Researcher: An arginine on one of the target's helices marks this site, with a phenylalanine and prolines nearby. The target is the peptide-methionine (R)-S-oxide reductase MsrB from Agrobacterium, and the binder is an 81-residue minibinder.

Target: MTTRRKLLLGISGFVSAGIVLRSTSPAIAAADRLKLSEEAWRQRLDPDVFDVMRNKATESPGSSALLSEVGNGVFACAACDAPLFPSHRKFDAGSGWPTFLAAVPGAVTEASIGSQREVSCSRCDGHLGYVFSDGPKPAGLRYCINGIAMRFSAGVRMSSEV

Starting binder: QAEIVEEFEDLLLRLRARLAELKTEPDHKKLSPERRKEIQEINLEGWDAIEAYERDPSEEAARALAEARERAEEALRELNQ

Backbone model:
Amino acid sequence: MTTRRKLLLGISGFVSAGIVLRSTSPAIAAADRLKLSEEAWRQRLDPDVFDVMRNKATESPGSSALLSEVGNGVFACAACDAPLFPSHRKFDAGSGWPTFLAAVPGAVTEASIGSQREVSCSRCDGHLGYVFSDGPKPAGLRYCINGIAMRFSAGVRMSSEV
Amino acid sequence: QAEIVEEFEDLLLRLRARLAELKTEPDHKKLSPERRKEIQEINLEGWDAIEAYERDPSEEAARALAEARERAEEALRELNQ
Repeated sequence: MTTRRKLLLGISGFVSAGIVLRSTSPAIAAADRLKLSEEAWRQRLDPDVFDVMRNKATESPGSSALLSEVGNGVFACAACDAPLFPSHRKFDAGSGWPTFLAAVPGAVTEASIGSQREVSCSRCDGHLGYVFSDGPKPAGLRYCINGIAMRFSAGVRMSSEV
Repeated sequence: QAEIVEEFEDLLLRLRARLAELKTEPDHKKLSPERRKEIQEINLEGWDAIEAYERDPSEEAARALAEARERAEEALRELNQ
């Protein structure tokens, strides 16, 4: 068996590898977790935000100005500013809470609590709301999220652009 | 190709904005609740087709993108009369 290998003298320089991954989405690294004491969160957050995000309260239906938000951008965590939901996945469920078909990849964690699936911010563990499987096509999911747990940031294009 | 995707993104943003406007207008309801849901699905499926095409720009994905664009164009014309 004859194996010939020519020595490649310094030709493997800056290959074009970086070009192939131009479509990388914004991702939230697990190492960027934000853990604070209960007292620190209470000092940081307005009382209603704290009650929703740390005590798992639910805001009143219809109370959020984000229900009428149709601009292009991203909904970020009110506690830690991590991007959570892209605007183009938002839809009107008629439920009284901001609703999304999908989250930014890796942005949320889901946990079963009885018959419900709780949705929390992956970075700070703040409670956001619940996800249901009775949503519209294509995914069939309905992320029903407290608007007070989010802030809208206009002009940020979704991961599909990068 | 990037221009085609950008044009389709703009169309989908306009479609969603038009749906929101109609929700707050007082009436002559042009739009049944069921048709409103269908048009929201057309919008959401359009974004899914864009992301699928950007992830893997195959001939199948390009055809699906074109089909999703046609549905969204028809829906927007319907909402605009």

Modeller: Every structure and outcome here comes from computation rather than measurement. Each trial mutates the incumbent, the best design so far, and is compared with it.

Researcher: Any binding penalty from R16H with D48E?

Modeller: Yes, a large predicted one, with no reliable pose. In the incumbent, Arg16 on the binder's first helix hydrogen-bonds to the backbone of target Val70, Gly71 and Ser87. Asp48, on the second helix, forms a salt bridge with target Arg89. Histidine is shorter and glutamate longer, so either could upset the fit.

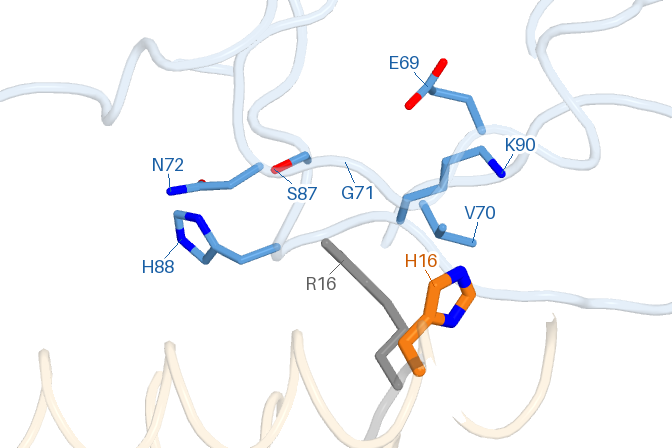
R16H beside target Val70, Gly71 and Ser87, with the old side chain gray, the new one orange and target residues blue. Here and below, any dashes link polar atoms that lie close in one sampled model; only those that persist from model to model count as bonds in the text.

Researcher: Where does D48H alone land relative to the incumbent?

Modeller: Far below it in the prediction. His48 still rests on target Pro138, but the bridge to target Arg89 disappears and the binder shifts. A mostly neutral ring probably cannot replace the negative charge.

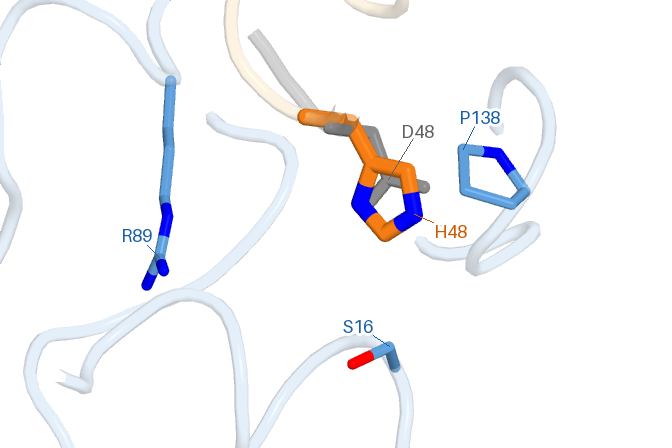
D48H with target Arg89 and Pro138.

Researcher: Choose a label for E9D with E54A: beneficial, detrimental or neutral.

Modeller: Strongly detrimental, as modelled. Both binder glutamates pair with target Arg157 in the incumbent. The shorter Asp9 only grazes it, and Ala54 holds no lasting contact. The binder moves and its Asp10 takes up the arginine, apparently without making up the loss.

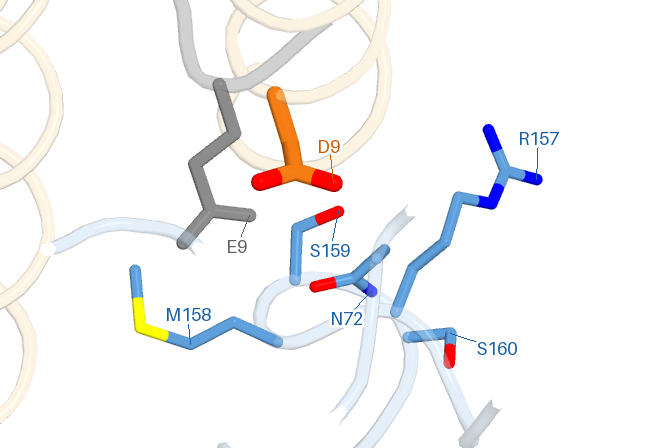
E9D near target Asn72 and Arg157.

Researcher: Do E9R, L44A and W47F together cost any binding?

Modeller: A great deal is the prediction, and the pose is uncertain. On the second helix, Leu44 normally nestles among target Arg89, Phe91, Leu101 and Pro136, while Trp47 lies against target His88. Both shrink as position 9 reverses its charge, so the blame cannot be assigned.

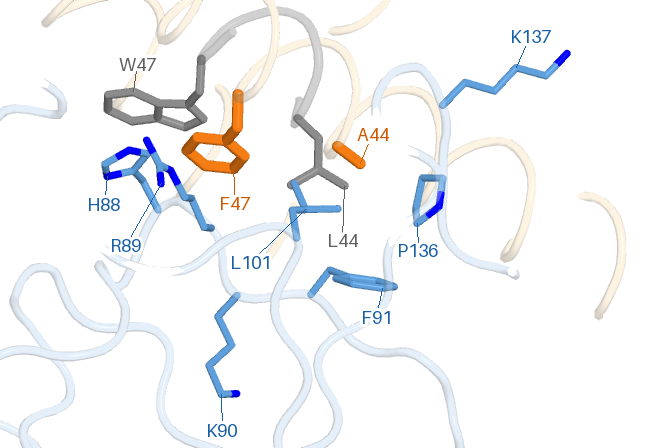
L44A and W47F with target His88, Phe91, Leu101 and Pro136.

Researcher: Where does the variant with L13R, D48Q and E51Q fall?

Modeller: Far below the incumbent, with no dependable predicted placement. The glutamines remove the acids that pair with target Arg89, and a positive charge replaces the leucine touching target Asn72. Poorer charge matching is a plausible cause.

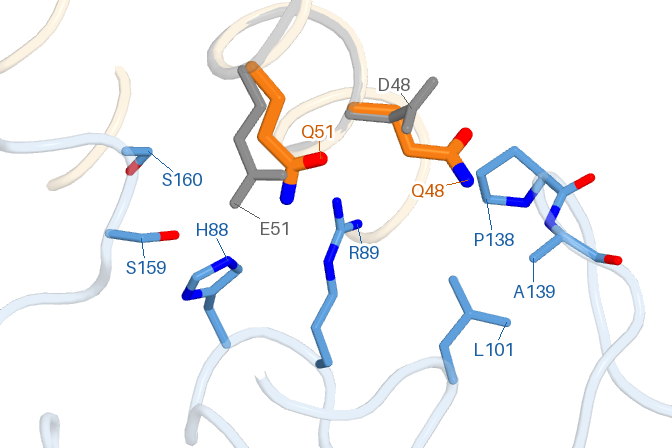
E51Q and D48Q laid onto the earlier design's pose, near target His88 and Arg89.

Researcher: What label fits L44F?

Modeller: Detrimental, by prediction. Phe44 touches the same target residues as the leucine. Binder Lys37, Gln40 and Glu41 gain contacts, but Glu45 and Asp48 leave target Pro138. The larger ring may disturb the neighbouring packing.

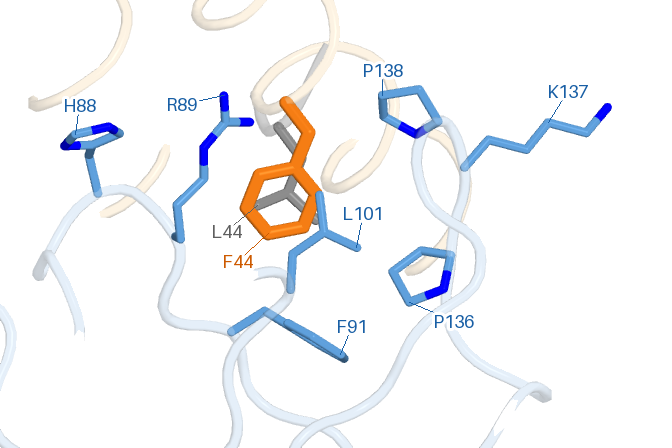
L44F among target Arg89, Phe91, Leu101 and Pro136.

Researcher: Is there a penalty for E9R, K23R and P26E?

Modeller: A heavy one is expected. Binder Arg9 puts a positive charge near target Arg157, where there had been a salt bridge. Arg23 keeps the lysine's bridge to target Asp92, and loop position 26 stays clear of the target. Repulsion is the likeliest explanation, though it is not isolated.

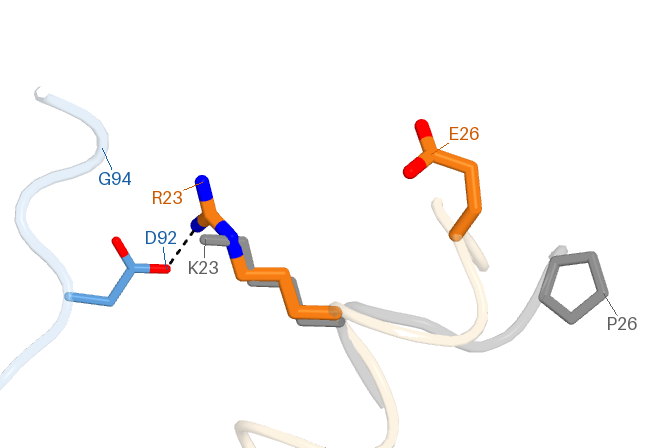
K23R and P26E with target Asp92 and Gly94.

Researcher: How does R16L with E54D place against the incumbent?

Modeller: Far lower in the prediction, with no trustworthy pose. Leucine's side chain cannot make Arg16's hydrogen bonds to the target backbone, and binder Asp54 may fall short of target Arg157. Either could matter.

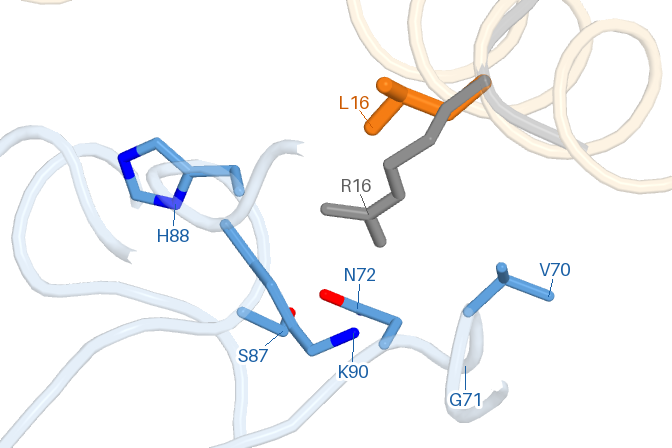
R16L laid onto the earlier design's pose, beside target Val70, Gly71 and Ser87.

Researcher: Is W47Q beneficial, detrimental or neutral?

Modeller: It is predicted to be detrimental. Gln47 still touches target His88, but the binder shifts, and its Arg16 trades bonds to target Gly71 and Ser87 for one to Asn72. The broad tryptophan ring may help hold both helices in position.

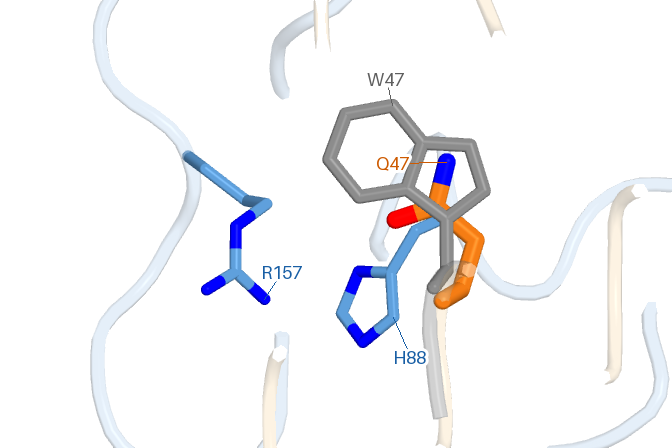
W47Q with target His88 and Arg157, the old binder laid onto the new pose.

Researcher: Any binding penalty from E45W?

Modeller: None is predicted, and no bonus either, so the incumbent stays. Binder Glu45 leans on target Pro138, whereas Trp45 hydrogen-bonds to the backbone of target Lys137. Nearby packing is lost, and the changes seem to cancel.

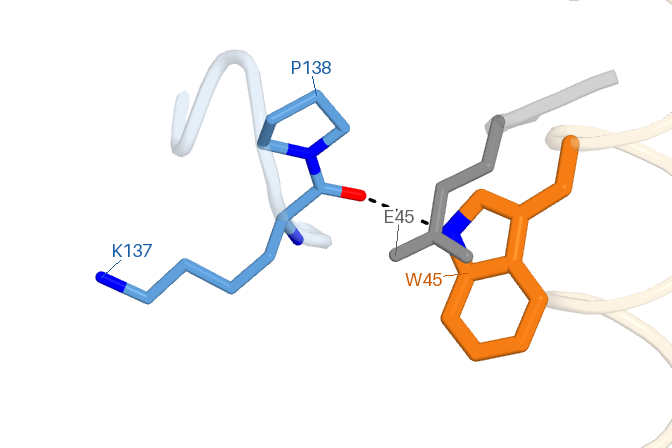
E45W beside target Lys137 and Pro138.

Researcher: Where does E9R with Q40D land?

Modeller: Far below the incumbent, and the prediction cannot place it with confidence. Binder Gln40 hydrogen-bonds to the backbone of target Asp92, and aspartate lacks that donor. Both mutations could also bring like charges together, at target Arg157 and Asp92.

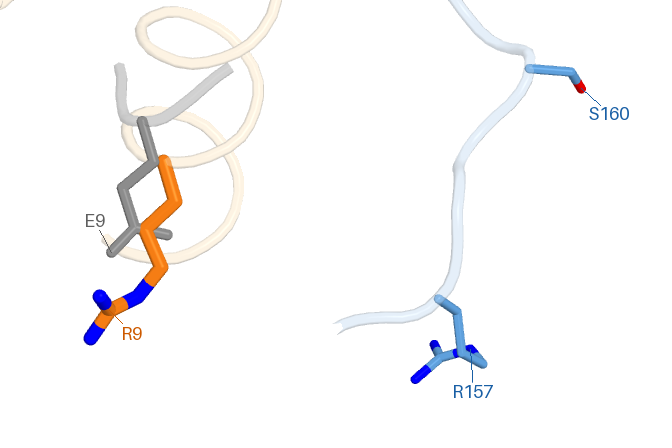
E9R near target Arg157 and Ser160.

Researcher: Which label goes to L13D, A20L and L44F together?

Modeller: Beneficial, as computed, and this becomes the incumbent. Binder Leu13 simply touches target Asn72, while Asp13 also hydrogen-bonds to it and pairs with target Arg157. Binder Ala20 hardly reaches target Val70, while Leu20 fits against Val70, Phe91 and Asp92. Phe44 keeps the leucine's partners as the pose shifts. Since L44F alone fares worse, the gain probably involves one or both first-helix mutations.

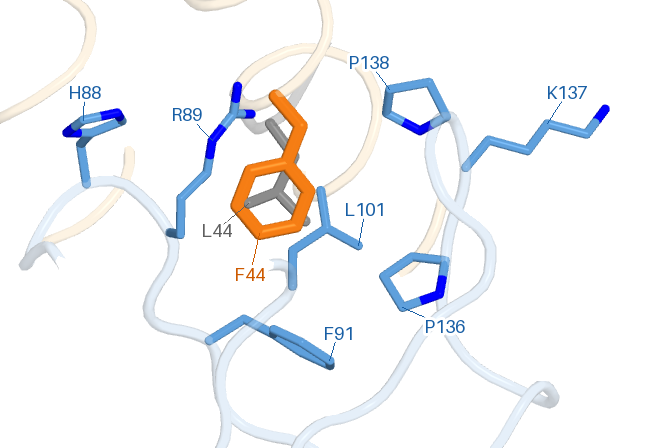
L44F with target Arg89, Phe91, Leu101 and Pro136.

Researcher: Do E21K and T24K carry a penalty?

Modeller: No, they bring a predicted bonus, and both are kept. Neither first-helix position has a stable target contact beforehand. Lys21 now lies against target Val70, and Lys24 brushes target Ser68. Added packing may help, though such modest contacts explain little.

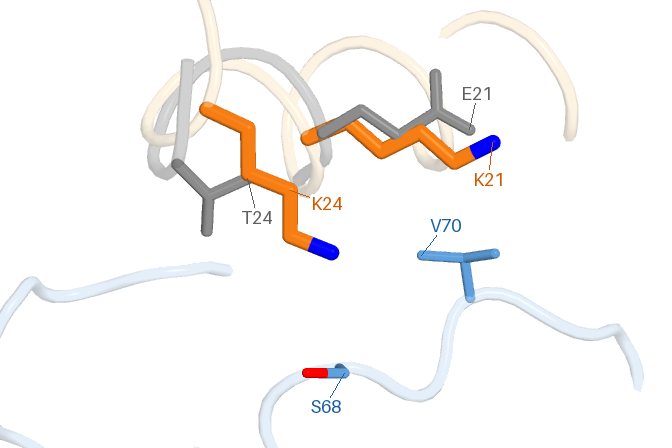
E21K and T24K beside target Ser68 and Val70.

Researcher: Where do E6D, F44W and W47D leave the design?

Modeller: Far below the incumbent, with no credible modelled pose. Binder position 6 has no persistent target contact to lose. Trp44 may crowd the patch around target Phe91, and Asp47 removes the ring against target His88, but their effects cannot be separated.

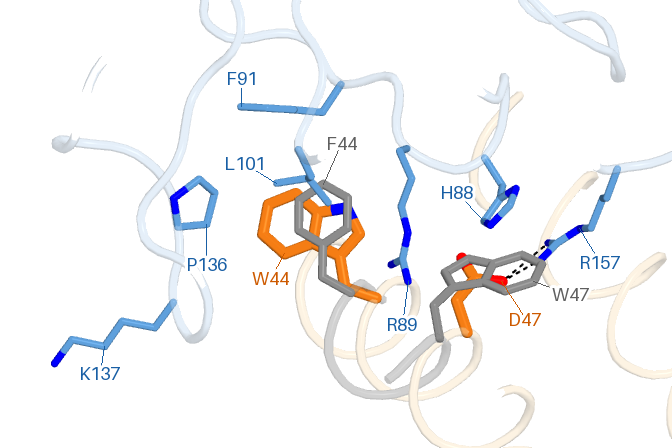
F44W and W47D with target His88, Phe91 and Leu101.

Researcher: How would you label K23R by itself?

Modeller: Beneficial in the prediction, so it is kept. In this incumbent, Lys23 only skims target Asp92. Arg23 rests against target Leu67 and Asp92 and hydrogen-bonds to Ser68, although binder Gln40 loses its bond to Asp92. Arginine's longer reach and broad polar tip probably suit this spot.

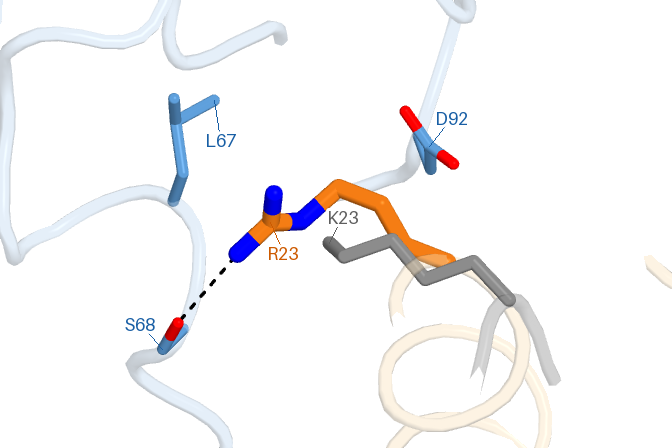
K23R with target Leu67, Ser68 and Asp92.

Researcher: Which design is best overall?

Modeller: The one carrying L13D, A20L, E21K, K23R, T24K and L44F. It is predicted to be far better than the start, with a confidently modelled interface.

Final binder: QAEIVEEFEDLLDRLRARLLKLRKEPDHKKLSPERRKEIQEINFEGWDAIEAYERDPSEEAARALAEARERAEEALRELNQ

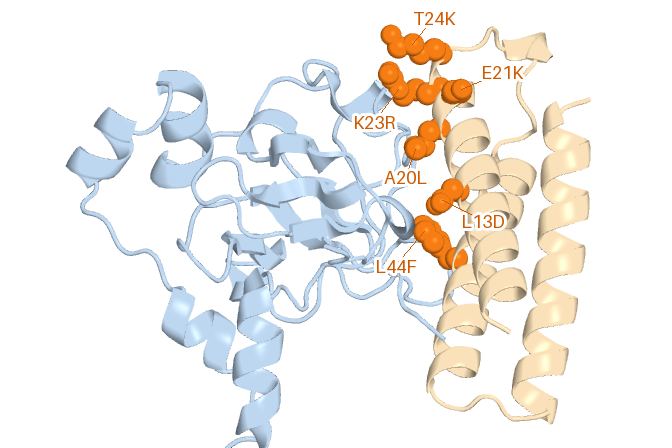
The final complex, with the target pale blue, the binder pale orange and side chains that differ from the start as orange spheres.

Researcher: What does this target want from a binder?

Modeller: The predictions favor acids facing its arginines: binder Asp48 and Glu51 at Arg89, Glu9, Asp10 and Asp13 at Arg157, and Glu9 and Glu54 at Arg5. They favor binder Arg16 bonding to the target backbone, and Arg23 reaching target Ser68. For packing, they favor binder Leu20 and Lys21 over target Val70, Trp47 against target His88, and leucine or phenylalanine at 44 against target Phe91, with phenylalanine improving the design only alongside other mutations.

Single mutations argue against losing the binder's acid at 48 or ring at 47, while 45 tolerates tryptophan. Combined mutations suggest, less firmly, avoiding a positive charge at 9, a replacement for Arg16, or a very small or very bulky side chain at 44.